A glutamate set between isoleucines and a lysine was the most distinctive residue of the site, a charged point on a helical face of the sigma factor-like helix-turn-helix DNA-binding protein. The binder was a nanobody (VHH), and in the starting design all three of its binding loops, CDR1, CDR2 and CDR3, reached this glutamate.

The target sequence, possibly one domain of the protein, was: MLQIPLKSVTDKLKKEVIHIDNYKKTEYMLYNYKQFKVEIKNILLEIEDIENSYRGIGAMQYSDMPKAHNTNSAIEQEVEQKEKRIEHLNRLISKKENIIKRVDNALEALTDRERKIIELRYFNKIANNRVAEKLDLAEQTTSIMNRKIIDKLSTLMFF

The starting nanobody was: EVKLVESGGGLVQPGGSLRLSCAASGFRLRPFTVGWYRQTPGKQRDLVADIRLSGNTNYGDSVKGRFTISRDNTKNTVYLQMNSLKPEDTAVYYCAALDILSPGTTYWGQGTQVTVSS

Backbone model:
């Protein structure tokens, strides 16, 4: 075994790093699940505020204005800046929405007990010893179950 | 009251076009994922297209390139433009508004019949 090609050892190390990354990414997505929902609600309010700030601009008439185009250029710049802001906000929504949907889909593969562990541990951020108490389990048992659940979810969410 | 109303269904020849509308009353569609689903008798409802909170769209494989979903927030309405219609597109089409921010909340319309036949 000491004479295994270096490429084979390197491939094993790469797979182990990917597994650890996916495990940590899964926990990150679960811990932030409820926060991302709140953030999307606030982003939608920001978009509404930006859209409402357009009132009155589109109603301007150019019939009495000089041939000089300064007012039109200022209006065009303001509209373009607000559209770029809305596009940025929509990209933020898309990223958070994808995470929420990925978590929701993965949770369908869990048992009711497994979902309850995720709810308590990650969505409600309850410490492991309190989760164990609520479920009438030993802390070590709950920790082992939690690790197995995250491994399962990470396989479903990162393939 | 809160409701979704579909319209624009009907009878059309193969290769024809229809535009379906889904108008919400009693609530704003903006924060919802809005989708069109279709159902033939004895089968489950299949996703045709949806438009997400971000404005991103998704289409079923059998309708890609022929159907276009769009949203008009000023009219509180979502549209499905259906082009190059085929007999297998015949179904009752339902609009649904799904609130991923409040789990378990889904609003359904009553459906509109689309029939593609000679």

All structures and effects on binding were a prediction model's estimates, and none was measured. Residues were numbered sequentially along each chain, without an antibody scheme.

At the start, binder T33 and the backbone of L53 hydrogen-bonded to that glutamate, target E97, while binder R52 and I100 lay against it and target K101. Binder S54 and N56 met the target around S94, and binder L101 rested on target K37, I40 and K41. Each variant was made from the best design so far, called the parent, and its replacements were carried forward only where stated.

The first variant combined L29I in CDR1 with G104N in CDR3, at positions that had no steady contact with the target. Computed against the parent, the pair was negative for binding. The model could not place the variant with confidence, and the original contacts offered no explanation.

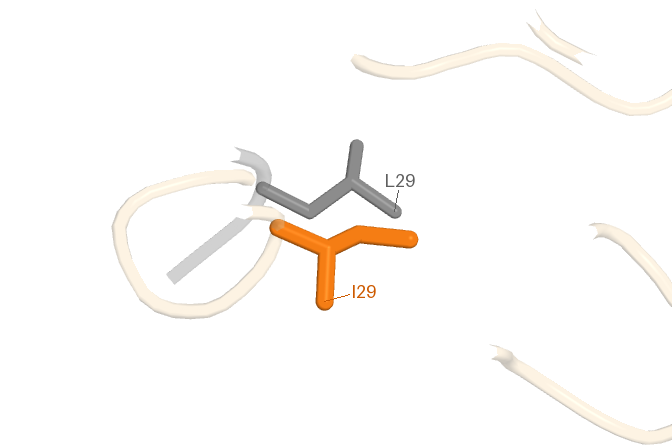
Binder replacement L29I, with the old side chain gray and the new one orange; target residues, blue in close-ups, were too distant to be drawn. These views use one predicted model apiece and draw its polar contacts as dashes; the text goes by what most predictions agree on, which may be fewer bonds.

R30K and S54T changed an arginine that grazed target L44 and I47 and a serine that lay against target I93 and S94. Under these replacements, predicted affinity fell sharply. No reliable complex emerged. The added methyl group of threonine may have crowded the helix, although its effect could not be separated from that of the lysine.

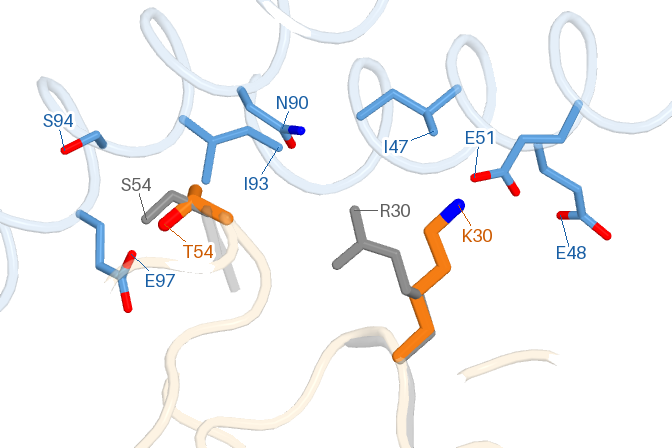
S54T and R30K, with target I47, E48, E51, I93, S94 and E97.

T33K, R52T and L101W altered the hydrogen bond partner of target E97, the arginine lying across target E97 and K101, and the leucine over target I40. After these replacements, the nanobody was expected to bind more loosely. Its placement was uncertain, and a lost hydrogen bond, lost packing or the bulk of tryptophan could each have contributed.

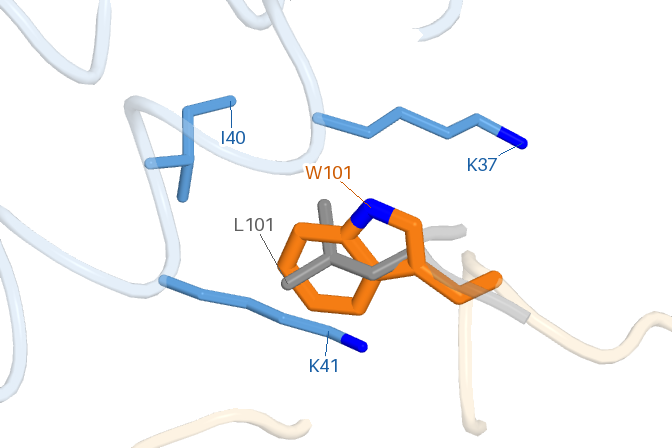
L101W, with target K37, I40 and K41.

L53H replaced a CDR2 leucine that leaned on target E97 and bonded to it through the backbone. For predicted binding, this replacement was very harmful. The model found no convincing arrangement. Histidine could in principle have made the same backbone bond, so the side chain probably mattered, with a polar ring fitting less well than leucine near target I40, L44 and I93.

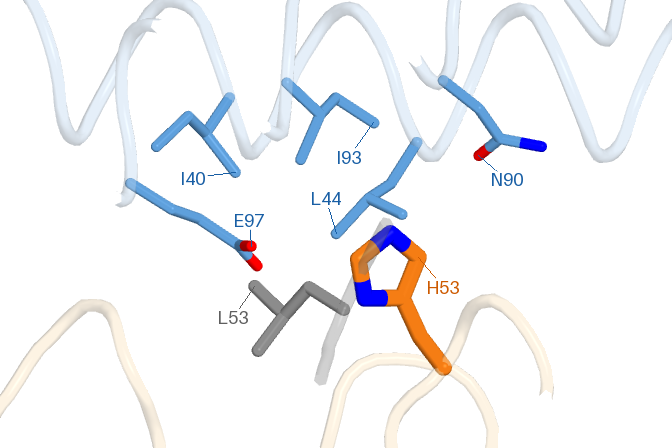
L53H, with target I40, L44, N90, I93 and E97.

R30K was next paired with L101I, changing the arginine near target L44 and I47 and the leucine on target K37, I40 and K41. With both in place, the nanobody underperformed the parent in the prediction. New contacts could not be assigned. Isoleucine, branching nearer the backbone, may have fitted the patch poorly, but the lysine could equally have been responsible.

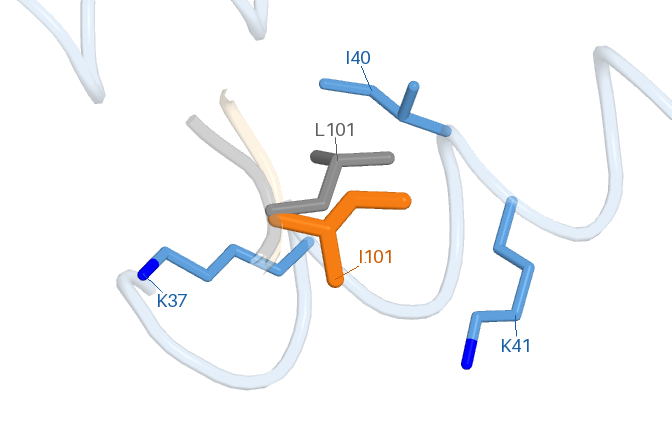
L101I, with target K37, I40 and K41.

S54R put a long, charged side chain where serine had nestled against target I93 and S94. Given this replacement, the model expected greatly diminished binding. It settled on no dependable complex. Together with the threonine variant, this suggested that there was little room at binder position 54.

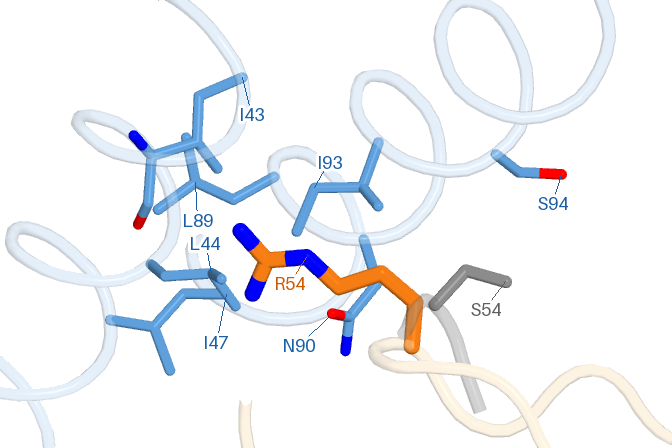
S54R, with target I43, L44, I47, L89, N90, I93 and S94.

L29V shortened the CDR1 leucine that made no lasting contact with the target. The computed effect on binding, relative to the parent, was negative. The bound position was unresolved, so contacts did not explain the loss. Valine and the earlier isoleucine both branch at the beta carbon, which may have disturbed the shape of the loop.

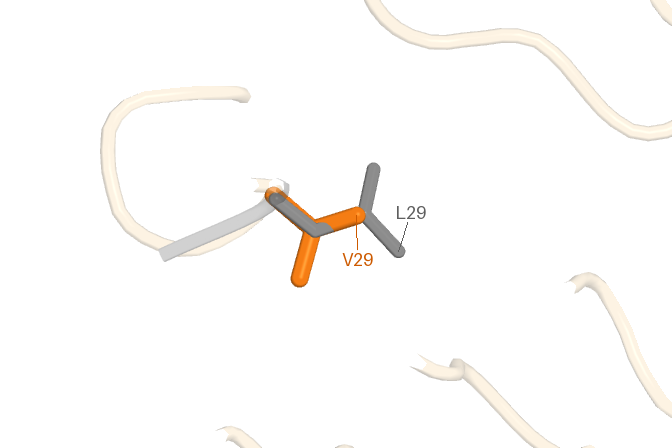
L29V, with no target residue near enough to be drawn.

S102G removed the side chain of a CDR3 serine that had no steady partner on the target. Under this replacement, predicted affinity rose greatly, and the variant became the parent. The backbone of G102 now hydrogen-bonded to target K37, plausibly because glycine allowed a turn that was unfavorable for serine. In this complex, binder R28 and R30 also formed salt bridges with target E48 and E51, respectively.

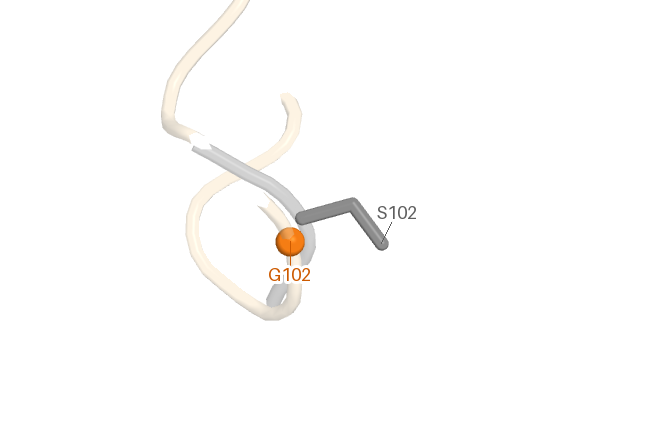
S102G, shown without target residues.

R30K was then made alone, replacing the arginine paired with target E51. After this replacement, the nanobody was predicted to bind more loosely. Lysine kept the bridge to E51, but the one between binder R28 and target E48 disappeared. Charge alone was apparently insufficient, and the broader head of arginine may have helped hold CDR1 against both glutamates.

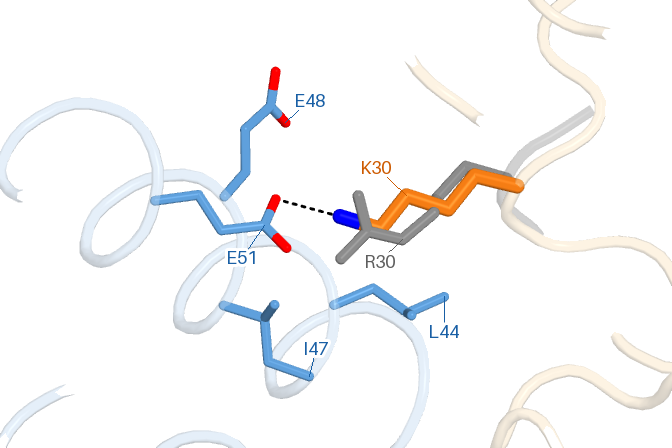
R30K, with target L44, I47, E48 and E51.

R52Y, L53Y and I100L changed two CDR2 residues lying on target E97 and a CDR3 isoleucine that touched the target's own I100 and bonded through its backbone to target K37. For modelled binding, the combination was severely harmful. No trustworthy placement was found. Two adjacent aromatic rings may have overfilled the space around E97, though no replacement was isolated.

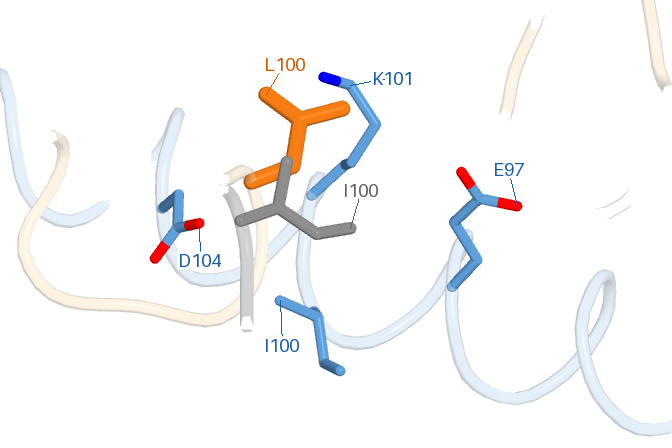
Binder I100L, with target E97, I100, K101 and D104.

R28S, N56K and T106L replaced the salt bridge partner of target E48, the hydrogen bond partner of target S94, and a CDR3 threonine without steady contacts. With these in place, the nanobody was predicted to fall short of the parent. K56 still bonded to S94, whereas neither S28 nor L106 engaged the target. The missing salt bridge was the most visible candidate for the loss, but the other changes could not be excluded.

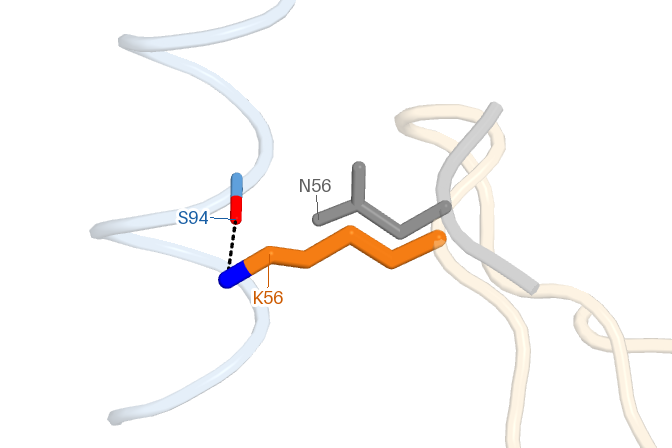
N56K, with target S94.

R52D and I100L reversed the charge of the arginine beside target E97 and K101 and reshaped the isoleucine against target I100. Given this pair, the model expected much weaker binding. The complex was poorly defined. Aspartate may have been repelled by E97, but I100L had also appeared in an earlier large loss and could have contributed to both.

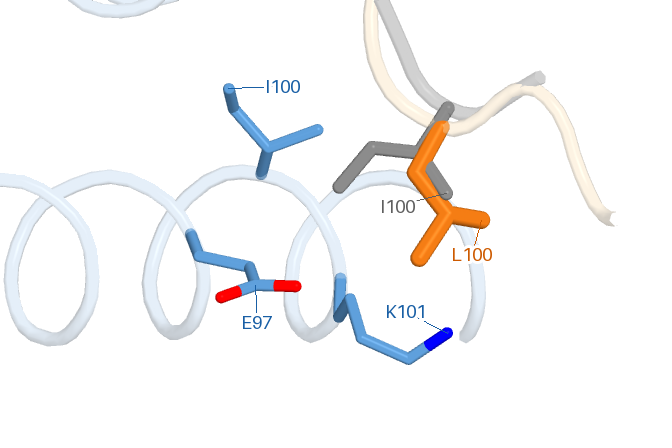
Binder I100L, with target E97, I100 and K101.

R30L, P31L and T33D rewrote CDR1 where it bridged to target E51, brushed L44 and hydrogen-bonded to E97. Computed against the parent, the set was strongly negative for binding. The model could not dock the variant reliably. Removing a positive charge and adding a negative one probably suited these glutamates badly, and losing proline may also have loosened the loop.

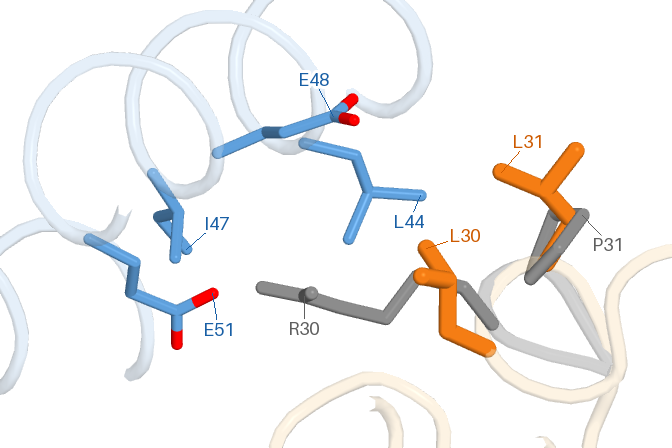
R30L and P31L, with target L44, I47, E48 and E51.

L29F, T33I and S54G changed the leucine without steady contacts, the threonine bonded to target E97, and the serine that lay on target I93 and S94 and, in this parent, also bonded to E97. Under these replacements, predicted affinity went up, and all three were carried forward. F29 had no steady target contact, I33 grazed E97, and G54 lightly met target N90, I93, S94 and E97, while binder N56 lost its bond to S94. These sparser contacts did not explain the gain. Glycine may have eased crowding, or phenylalanine may have supported CDR1 from within.

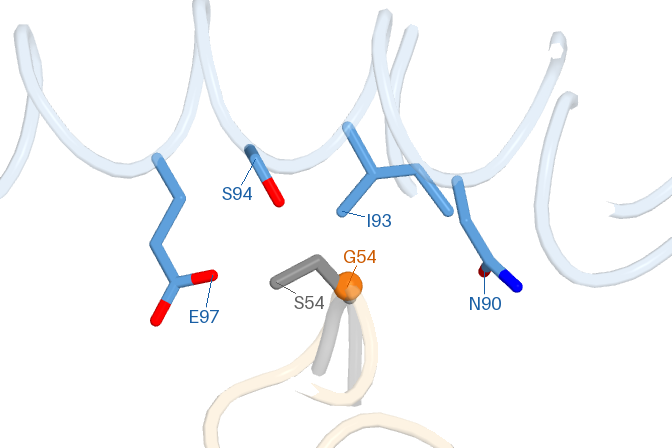
S54G, with target N90, I93, S94 and E97.

R30K was repeated in this parent, where the arginine lay along target L44 and E48 as well as pairing with E51. After the replacement, the nanobody was expected to bind far more loosely. No clear bound arrangement remained. The arginine's closer packing in this background may explain why lysine cost more than before.

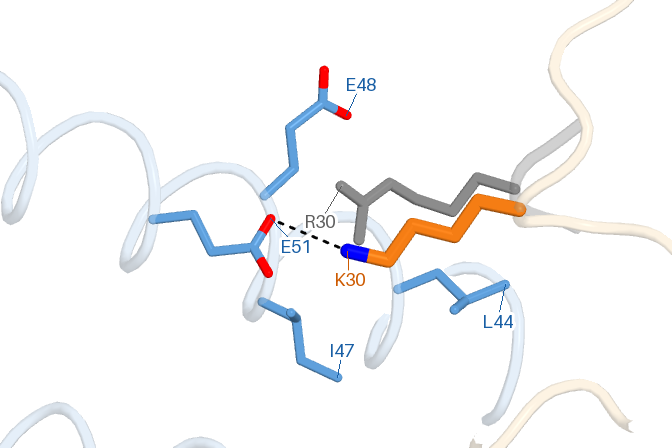
R30K, with target L44, I47, E48 and E51.

R52G and G104N removed the arginine side chain resting on target E97 and added a side chain at a CDR3 position without a steady partner. For predicted binding, the pair was beneficial, and the variant became the parent. Binder N104 hydrogen-bonded to target D104, while G52 only brushed E97. Binder I33 gained packing against target K101, and N56 both bonded to and rested on target S94, although L53 lost its packing against E97. The new bond, or a resettling of the loops once the bulky arginine was gone, could have accounted for the gain. G104N had earlier accompanied L29I in a loss, so it did not ensure improvement.

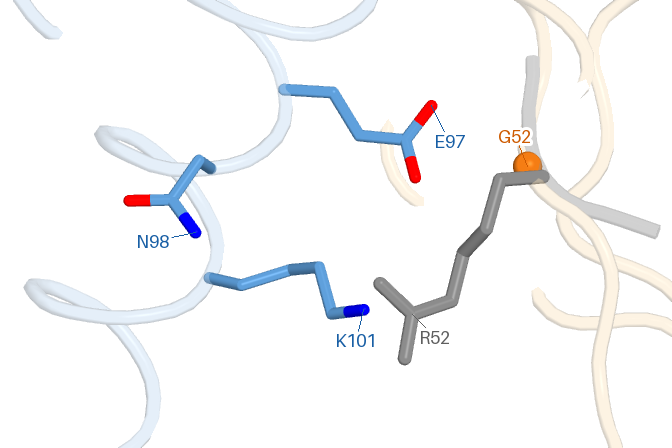
R52G, with target E97, N98 and K101.

R30V, G52H and L53Q replaced the arginine now bridging target E48 and E51, the glycine beside target E97, and the leucine whose backbone bonded to E97. With these in place, the nanobody fell far below the parent in predicted binding. Its position could not be established. Valine could form neither salt bridge, and the CDR2 replacements may have added a poor fit around E97.

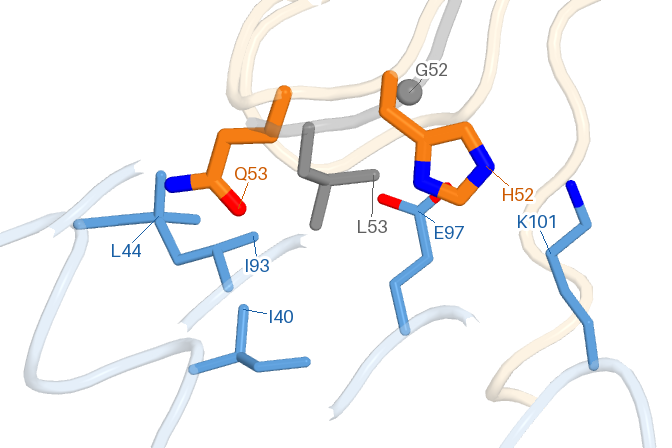
G52H and L53Q, with target I40, L44, I93, E97 and K101.

L53T and L101F changed two leucines, one bonded through its backbone to target E97 and the other seated on target K37, I40 and K41. Given these replacements, the model expected sharply diminished binding. It offered no credible complex. Threonine may have been too short and polar, or phenylalanine too bulky, and the two effects could not be told apart.

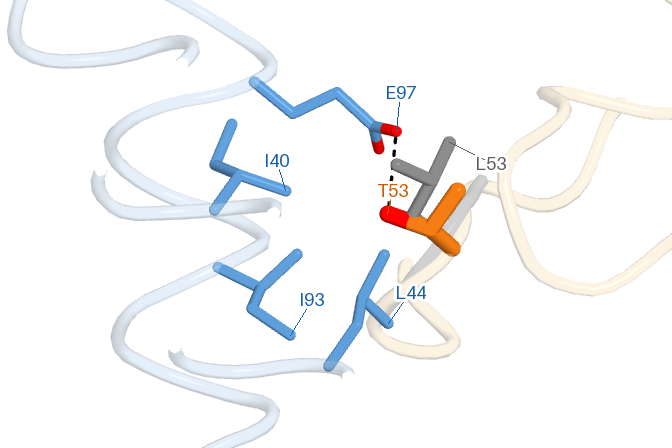
L53T, with target I40, L44, I93 and E97.

The best design overall carried L29F, T33I, R52G, S54G, S102G and G104N. It was predicted to bind far better than the start, and its interface was modelled with confidence.

Its sequence was: EVKLVESGGGLVQPGGSLRLSCAASGFRFRPFIVGWYRQTPGKQRDLVADIGLGGNTNYGDSVKGRFTISRDNTKNTVYLQMNSLKPEDTAVYYCAALDILGPNTTYWGQGTQVTVSS

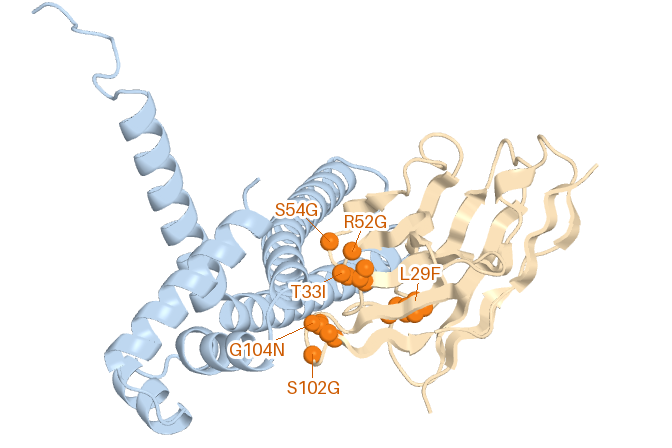
The whole final complex, with the target pale blue, the binder pale orange, and side chains that differ from the start as orange spheres.

Taken together, the predictions favored arginines at binder positions 28 and 30, facing target E48 and E51, with the firmest evidence at 30. Around target E97 and S94, they favored leucine at 53 flanked by glycines, with I33 providing packing and N56 a hydrogen bond. In CDR3, binder I100 and L101 supplied aliphatic packing against the target's isoleucines and lysines, the backbones of I100 and G102 held target K37, and N104 reached target D104. Of the retained replacements, only S102G was tested alone, so the others were supported as combinations.

The predictions disfavored even a conservative lysine at binder position 30, histidine at 53, arginine at 54 and valine at 29. Less directly, the combined variants argued against other polar or aromatic residues at 53, acidic residues facing E97, and reshaped side chains at 100 and 101. The preferred binder offered arginines to the acidic edge of the site, aliphatic side chains to its nonpolar surfaces, and glycines where the loops ran close to the helices.